User: The target is a bacterial MobV family relaxase: MANYAIMRCKKLTGMGSVASALQHCYRERETPNADAERTPKNHCSVSQSADEAMGKLRELLPEKRRKDAVLCVEYVMTASPEWWDKATPRQQAEFFARSEQWLENKYGKDRVVAAVVHRDEATPHLSAFVVPL
The starting minibinder, 77 residues long, is: DDDEDFFFDNVEEDYDFLNMTPATIARLSRLSKKYQKINKKAQRVLRAFAEALGLDPDNAAFFVPVKGGPLYLFKMN

Co-folded model of the target and the binder:
Amino acid sequence: MANYAIMRCKKLTGMGSVASALQHCYRERETPNADAERTPKNHCSVSQSADEAMGKLRELLPEKRRKDAVLCVEYVMTASPEWWDKATPRQQAEFFARSEQWLENKYGKDRVVAAVVHRDEATPHLSAFVVPL
Amino acid sequence: DDDEDFFFDNVEEDYDFLNMTPATIARLSRLSKKYQKINKKAQRVLRAFAEALGLDPDNAAFFVPVKGGPLYLFKMN
Repeated sequence: MANYAIMRCKKLTGMGSVASALQHCYRERETPNADAERTPKNHCSVSQSADEAMGKLRELLPEKRRKDAVLCVEYVMTASPEWWDKATPRQQAEFFARSEQWLENKYGKDRVVAAVVHRDEATPHLSAFVVPL
Repeated sequence: DDDEDFFFDNVEEDYDFLNMTPATIARLSRLSKKYQKINKKAQRVLRAFAEALGLDPDNAAFFVPVKGGPLYLFKMN
């Protein structure tokens, strides 16, 4: 079976949806698929909490905007489970570093308001939130 | 504009992309054929991200429009 790199993009158009997604990302609300004993292995490279990320997001949003404007894009970046099983620690770190760098190059570093490597679910993944406006 | 072609209405399913099985990948590949010819922005994203990961941008890759936005898959070898 071929291994795949996987990237999921999800647009968020409401502040409530953004806040809820960030709280989930920082394990500040119920996350039944996450193993709480492994959550300390997660790594936050930008904001350290949902509130901090929301603060950065609010500072970036224009005061005048369309009601249907995309406020935030949630990215999840990972690879197929078999790849993670065989990847060395260096290969894993390189995958996450290149993925985060790609987002920073695409949007600008200050537009990435959250970036969390999750290691407390079935497959390691980068969860990131960017402000596209 | 290029950005509106990125997100499709009426795509209903979200997938357990953290645990992709060969059967799921095959299903997504068939679904992707429906959309691949009509989304130039998705093709640019596919190539740009493949290059960022050090993958061959001409390797077999595809995207699937799922609820809320696209899911991109890049064959790694």
Where do they meet?

Advisor: The binder's second strand pairs with the target's strand from Y4 to K11. Its third helix lies against target F95, R98, S99 and W102, and a loop reaches target T123 and H125. All structures and binding effects here are a model's predictions, not measurements.

User: The first variant swaps F to I at position 62 and K to D at position 67. F62, in the binder's first strand, touches target Y4, and loop residue K67 has a backbone hydrogen bond with target R8. Does this improve, impair or maintain binding?

Advisor: It is predicted to impair binding severely, and no reliable bound arrangement emerges. Losing an aromatic ring or placing a negative charge near target R8 could be responsible.

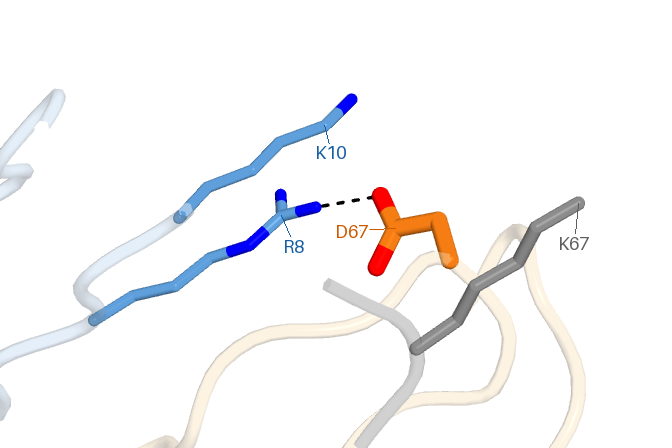
K to D at position 67, with the old side chain gray, the new one orange, and target R8 and K10 blue. Here and below, any dashes link polar atoms that lie close in one sampled model; the text goes by what most predictions agree on, which may be fewer bonds.

User: Binder G68, in a loop, pairs its backbone with target K11, and strand residue L71 rests on target R8. Do G to Y at position 68 and L to D at position 71 make the binder stick better?

Advisor: No, predicted binding is worse, and the binder's placement is uncertain. The loop may need glycine's flexibility, or aspartate, a poor strand former, may disturb the pairing.

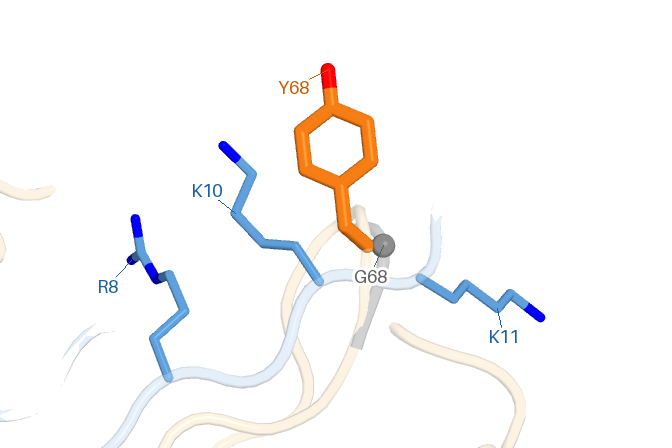
G to Y at position 68, with target R8, K10 and K11.

User: On the binder's helices, I25 touches target Y4 and A52 touches target W102. True or false: I to S at position 25 with A to L at position 52 costs binding.

Advisor: True, binding is predicted to fall, with no dependable picture of the complex. Serine may cover the tyrosine poorly, or leucine may crowd the tryptophan.

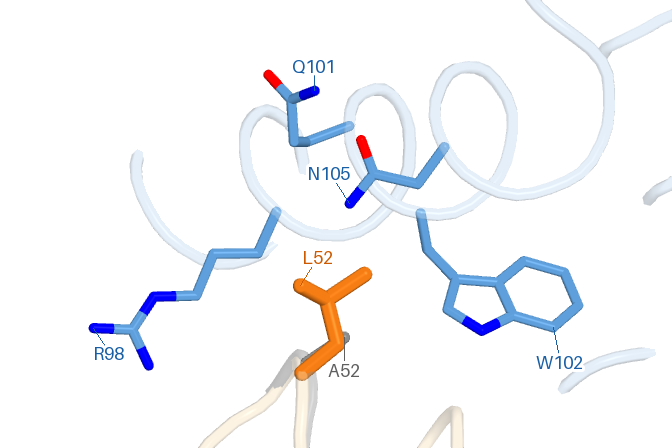
A to L at position 52, with target R98, Q101, W102 and N105.

User: Binder Y72, on the pairing strand, touches target M7 and C9. Just past the strand, M76 meets target N3, Y4, A5 and W83. Estimate the effect of Y to F at position 72 with M to W at position 76.

Advisor: Predicted binding improves greatly, making this the best design so far. Both positions keep their contacts, and W76 also reaches target F95. Elsewhere, binder D9 gains a salt bridge to target K11, while binder F7 and L18 reach target V70 and T78, respectively. Shedding a hydroxyl beside nonpolar residues or filling more space could help, but neither swap is tested alone.

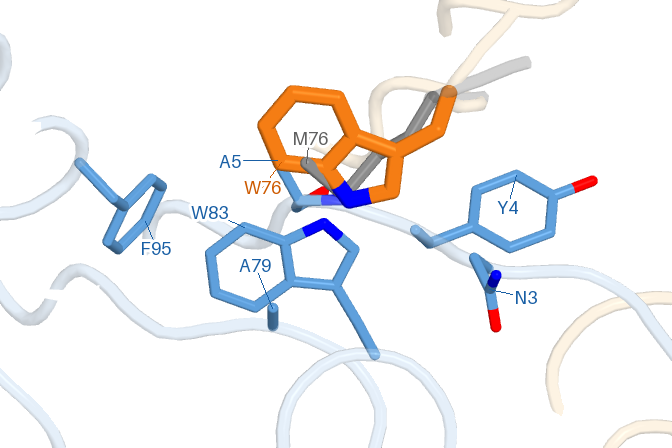
M to W at position 76, with target N3, Y4, A5, W83 and F95.

User: With those carried forward, do A to L at position 52 and L to M at position 71 strengthen binding? A52 lies against target W102, and L71 against target R8.

Advisor: No, modelled binding weakens. L52 still touches target W102 and M71 adds target I6, but binder F49 loses target S99 and binder L53 loses target F95. Both variants with leucine at 52 fare worse, so its bulk may displace the helix.

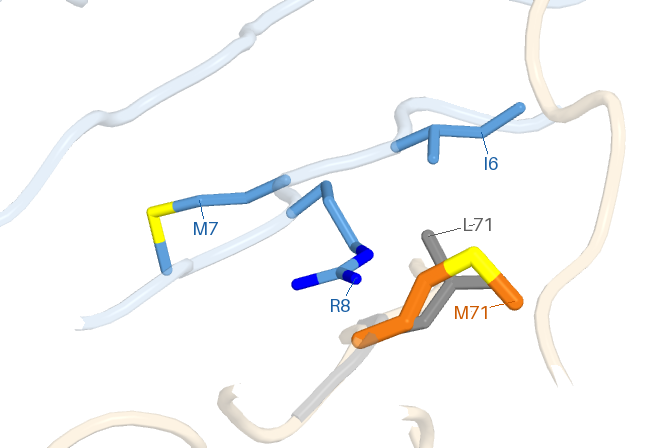
L to M at position 71, with target I6, M7 and R8.

User: Binder F72 covers target M7 and C9, and its strand neighbour F74 covers target A5. True or false: F to V at position 72 with F to M at position 74 costs binding.

Advisor: True, a large loss is predicted. The backbone hydrogen bonds survive, but V72 misses target C9 and several contacts elsewhere vanish. Strand pairing seems insufficient without one or both rings.

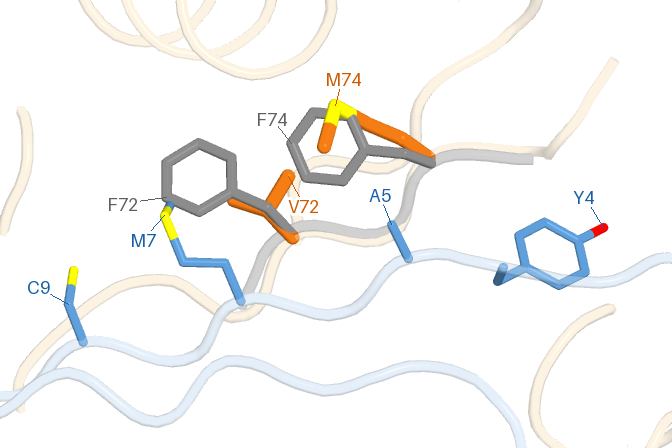
F to V at position 72 and F to M at position 74, with target Y4, A5, M7 and C9.

User: How does binding respond to L to N at position 18 with F to M at position 72? Loop residue L18 touches target T78 and H125 and has a backbone hydrogen bond with target T123. F72 sits on target M7 and C9.

Advisor: It is expected to suffer badly. N18 touches target A122 and bonds to the target's T123 backbone but gives up leucine's packing, while M72 loses target C9. Reduced nonpolar coverage at either site could explain it.

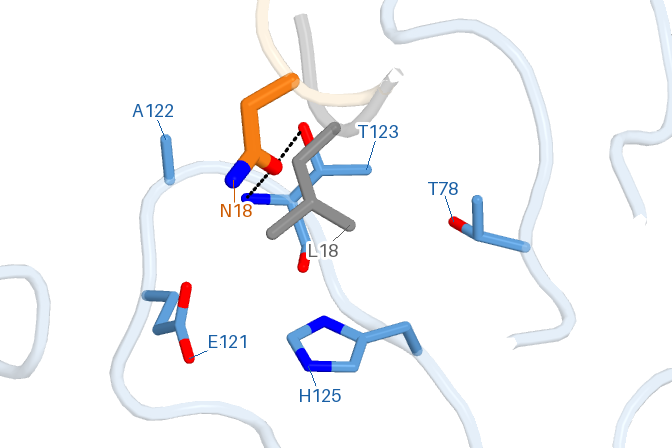
L to N at position 18, with target T78, E121, A122, T123 and H125.

User: Binder F49, on the third helix, nestles among target M7, M77, S99 and W102, and strand residue L73 touches target Y4. Do F to H at position 49 and L to Y at position 73 tighten binding?

Advisor: No, predicted binding is far worse, and the binder cannot be placed reliably. Histidine is probably too polar for that largely hydrophobic pocket, though the tyrosine may also contribute.

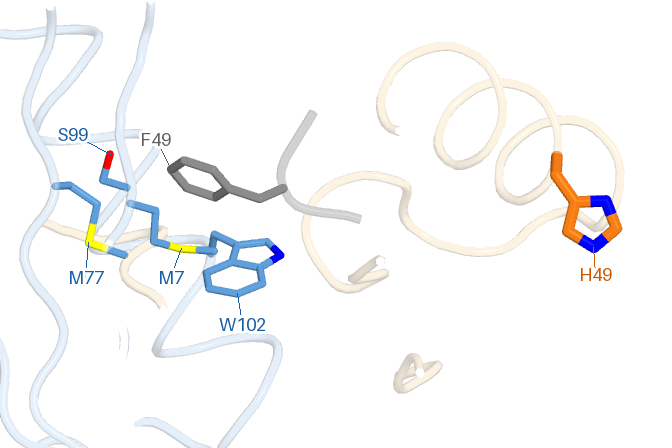
F to H at position 49, laid onto the earlier design's pose, with target M7, M77, S99 and W102.

User: Binder P70, on the pairing strand, touches and hydrogen bonds with target C9. W76 meets target N3, Y4, A5, W83 and F95. True or false: P to V at position 70 with W to M at position 76 costs binding.

Advisor: False; it gains predicted binding and becomes the best design so far. V70 keeps the backbone bond without the packing, and M76 gives up target F95. Binder F7 shifts onto target C9 and K10, and binder D9 loses its salt bridge. Valine's preference for strands may help, and tryptophan at 76 appears dispensable.

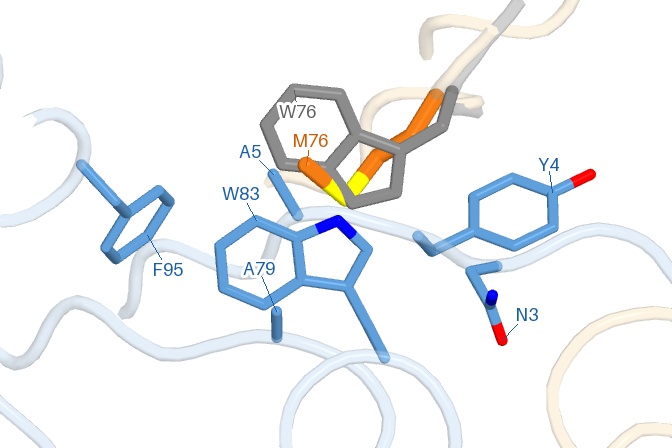
W to M at position 76, with target N3, Y4, A5, W83 and F95.

User: From that design, estimate the effect of F to D at position 49 with F to V at position 74. F49 fills the pocket by target W102, and F74 lies on target A5.

Advisor: Computed binding drops sharply, with no trustworthy complex to inspect. Burying a charge in that pocket should be costly, and valine offers less surface than the ring it replaces.

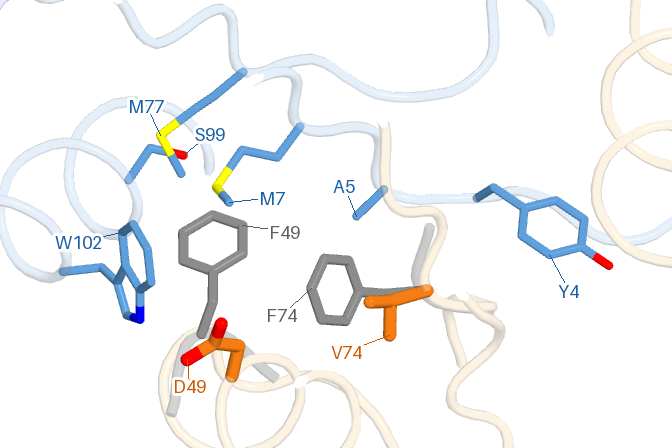
F to D at position 49 and F to V at position 74, with target Y4, A5, M7, M77, S99 and W102.

User: Binder loop residue D9 now only grazes target K11. Helix residue L53 touches target F95 and has a backbone hydrogen bond with target R98. Do D to A at position 9 and L to I at position 53 help?

Advisor: No, computed binding stays roughly where it was, and the swaps are not kept. A9 has no stable contact, and I53 brushes target A5, F95, R98 and S99. A similar hydrophobic side chain seems tolerable at 53.

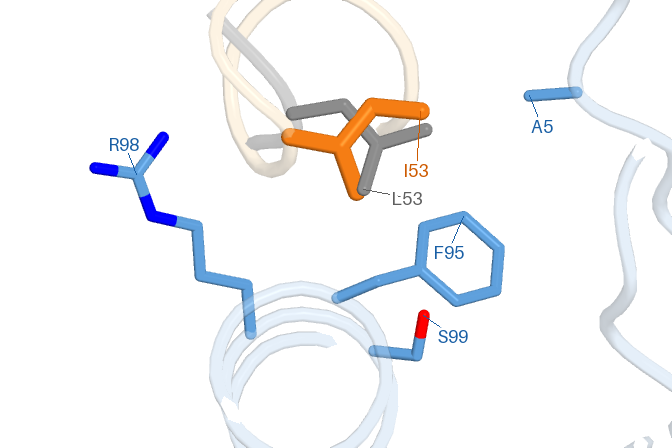
L to I at position 53, with target A5, F95, R98 and S99.

User: True or false: D to F at position 9 with V to E at position 66 costs binding. D9 skims target K11, and V66, in the binder's first strand, has no lasting target contact.

Advisor: True, the expected loss is large. Neither new residue holds onto the target, so their own contacts do not explain it. Binder F7 loses target C9, K10 and K11, which suggests an indirect change in shape.

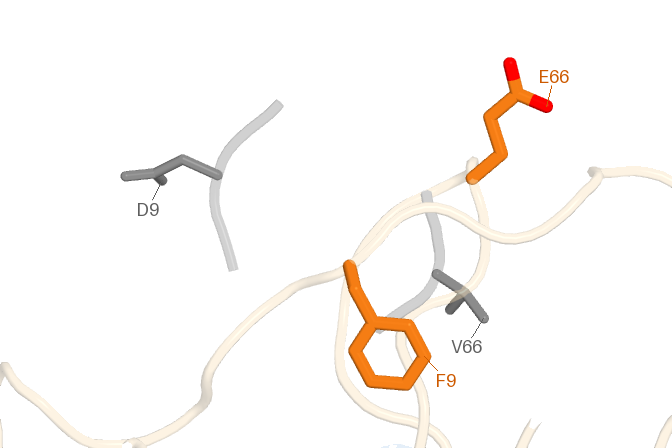
D to F at position 9 and V to E at position 66, with the old binder laid onto the new pose and no target residue near enough to draw.

User: Binder E4, in the first helix, touches and hydrogen bonds to target Y107, while loop residue N10 has no consistent target partner. Estimate the effect of E to D at position 4 with N to D at position 10.

Advisor: Binding is predicted to stay about the same, and the best design so far stands. D4 loses target Y107 and just grazes target V70, so that hydrogen bond seems to matter little.

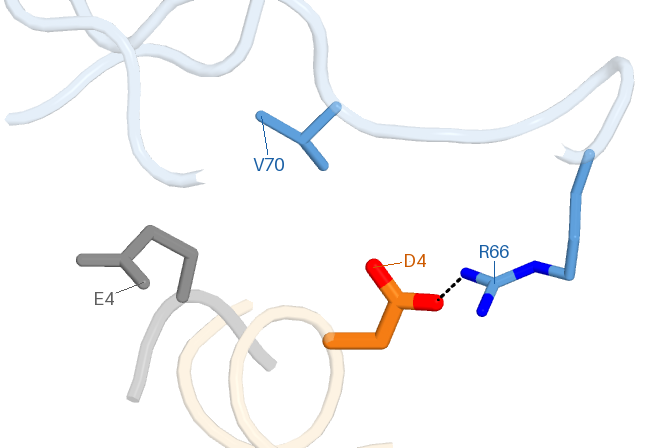
E to D at position 4, with the old binder laid onto the new pose beside target R66 and V70.

User: Binder L18 now lies against target T78, E121 and H125, and F62 lightly touches target Y4. Do L to N at position 18 and F to M at position 62 make it stick better?

Advisor: No, predicted binding declines. M62 settles against target Y4, while N18 trades leucine's packing for contact with target A122 and hydrogen bonds to target T123. Both asparagine variants lose ground, suggesting that these bonds cannot replace hydrophobic contact.

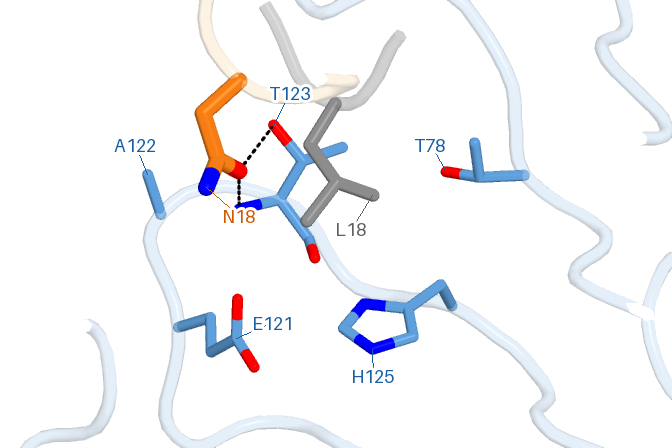
L to N at position 18, beside target T78, E121, A122, T123 and H125.

User: True or false: E to V at position 4 with F to W at position 49 costs binding. E4 contacts target Y107, and F49 contacts target M7, M77, S99 and W102.

Advisor: True, modelled binding falls. V4 touches target P132 instead. W49 adds target A5, I6 and F95 and hydrogen bonds to target S99. Despite those extra contacts, tryptophan may overfill the pocket, though valine could share the blame.

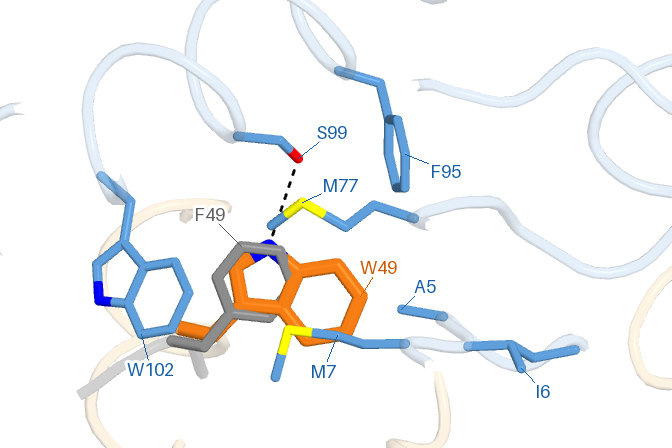
F to W at position 49, with target A5, I6, M7, M77, F95, S99 and W102.

User: In the binder's loops, F17 rests on target I6, R8 and V76, and A60 grazes target Y4. Does F to P at position 17 with A to G at position 60 improve, impair or maintain binding?

Advisor: Predicted binding improves, and both swaps are kept. P17 touches only target R8, and G60 still grazes target Y4. Binder D14 gains a salt bridge, and binder K67 a backbone hydrogen bond, both with target K10. Target C9 now meets binder V70 in place of binder F7 and F72. Proline's stiffness or glycine's freedom may let the loops settle better.

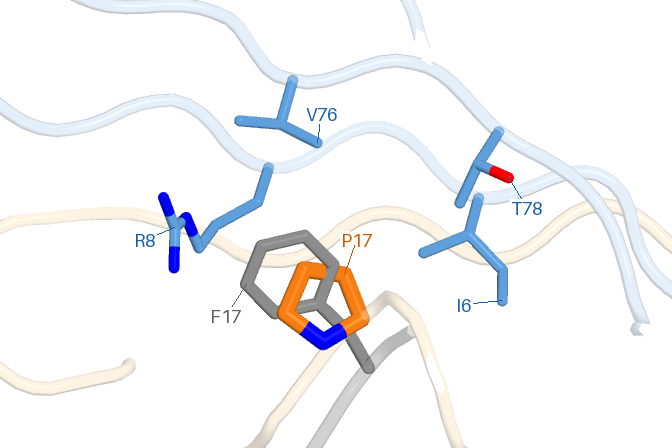
F to P at position 17, with target I6, R8, V76 and T78.

User: Which design is best overall, and what does this target want?

Advisor: That last variant leads, with predicted binding far better than the start: DDDEDFFFDNVEEDYDPLNMTPATIARLSRLSKKYQKINKKAQRVLRAFAEALGLDPDNGAFFVPVKGGVLFLFKMN
It carries F to P at position 17, A to G at position 60, P to V at position 70 and Y to F at position 72.

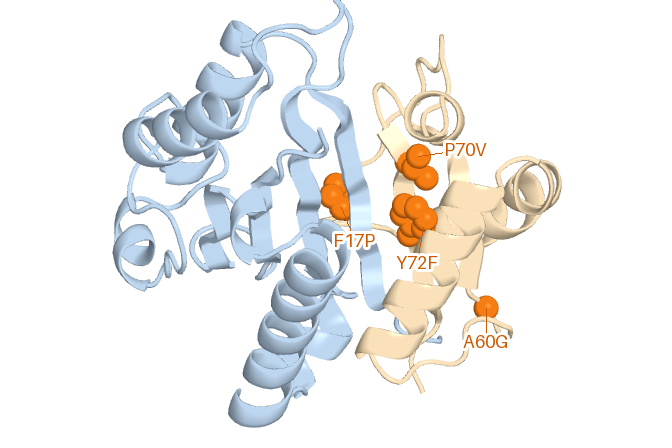
The whole final complex, with the target pale blue, the binder pale orange, and side chains that differ from the start as orange spheres.

The predictions favor a binder whose residues 70 to 76 pair with the target's backbone from C9 to N3, with valine at 70, phenylalanine at 72 and 74, and leucine at 71 and 73. Methionine suffices at 76. On the third helix, they favor phenylalanine at 49 for the pocket by target W102, a small residue at 52, and leucine or isoleucine at 53. In the loops, they favor leucine at 18, and proline at 17 together with glycine at 60.

They disfavor polar, charged or oversized side chains at 49, asparagine at 18, bulk at 52, losing the rings at 72 and 74, and acidic residues at 66, 67 or 71. Because the swaps come in pairs, each single-position preference remains an inference.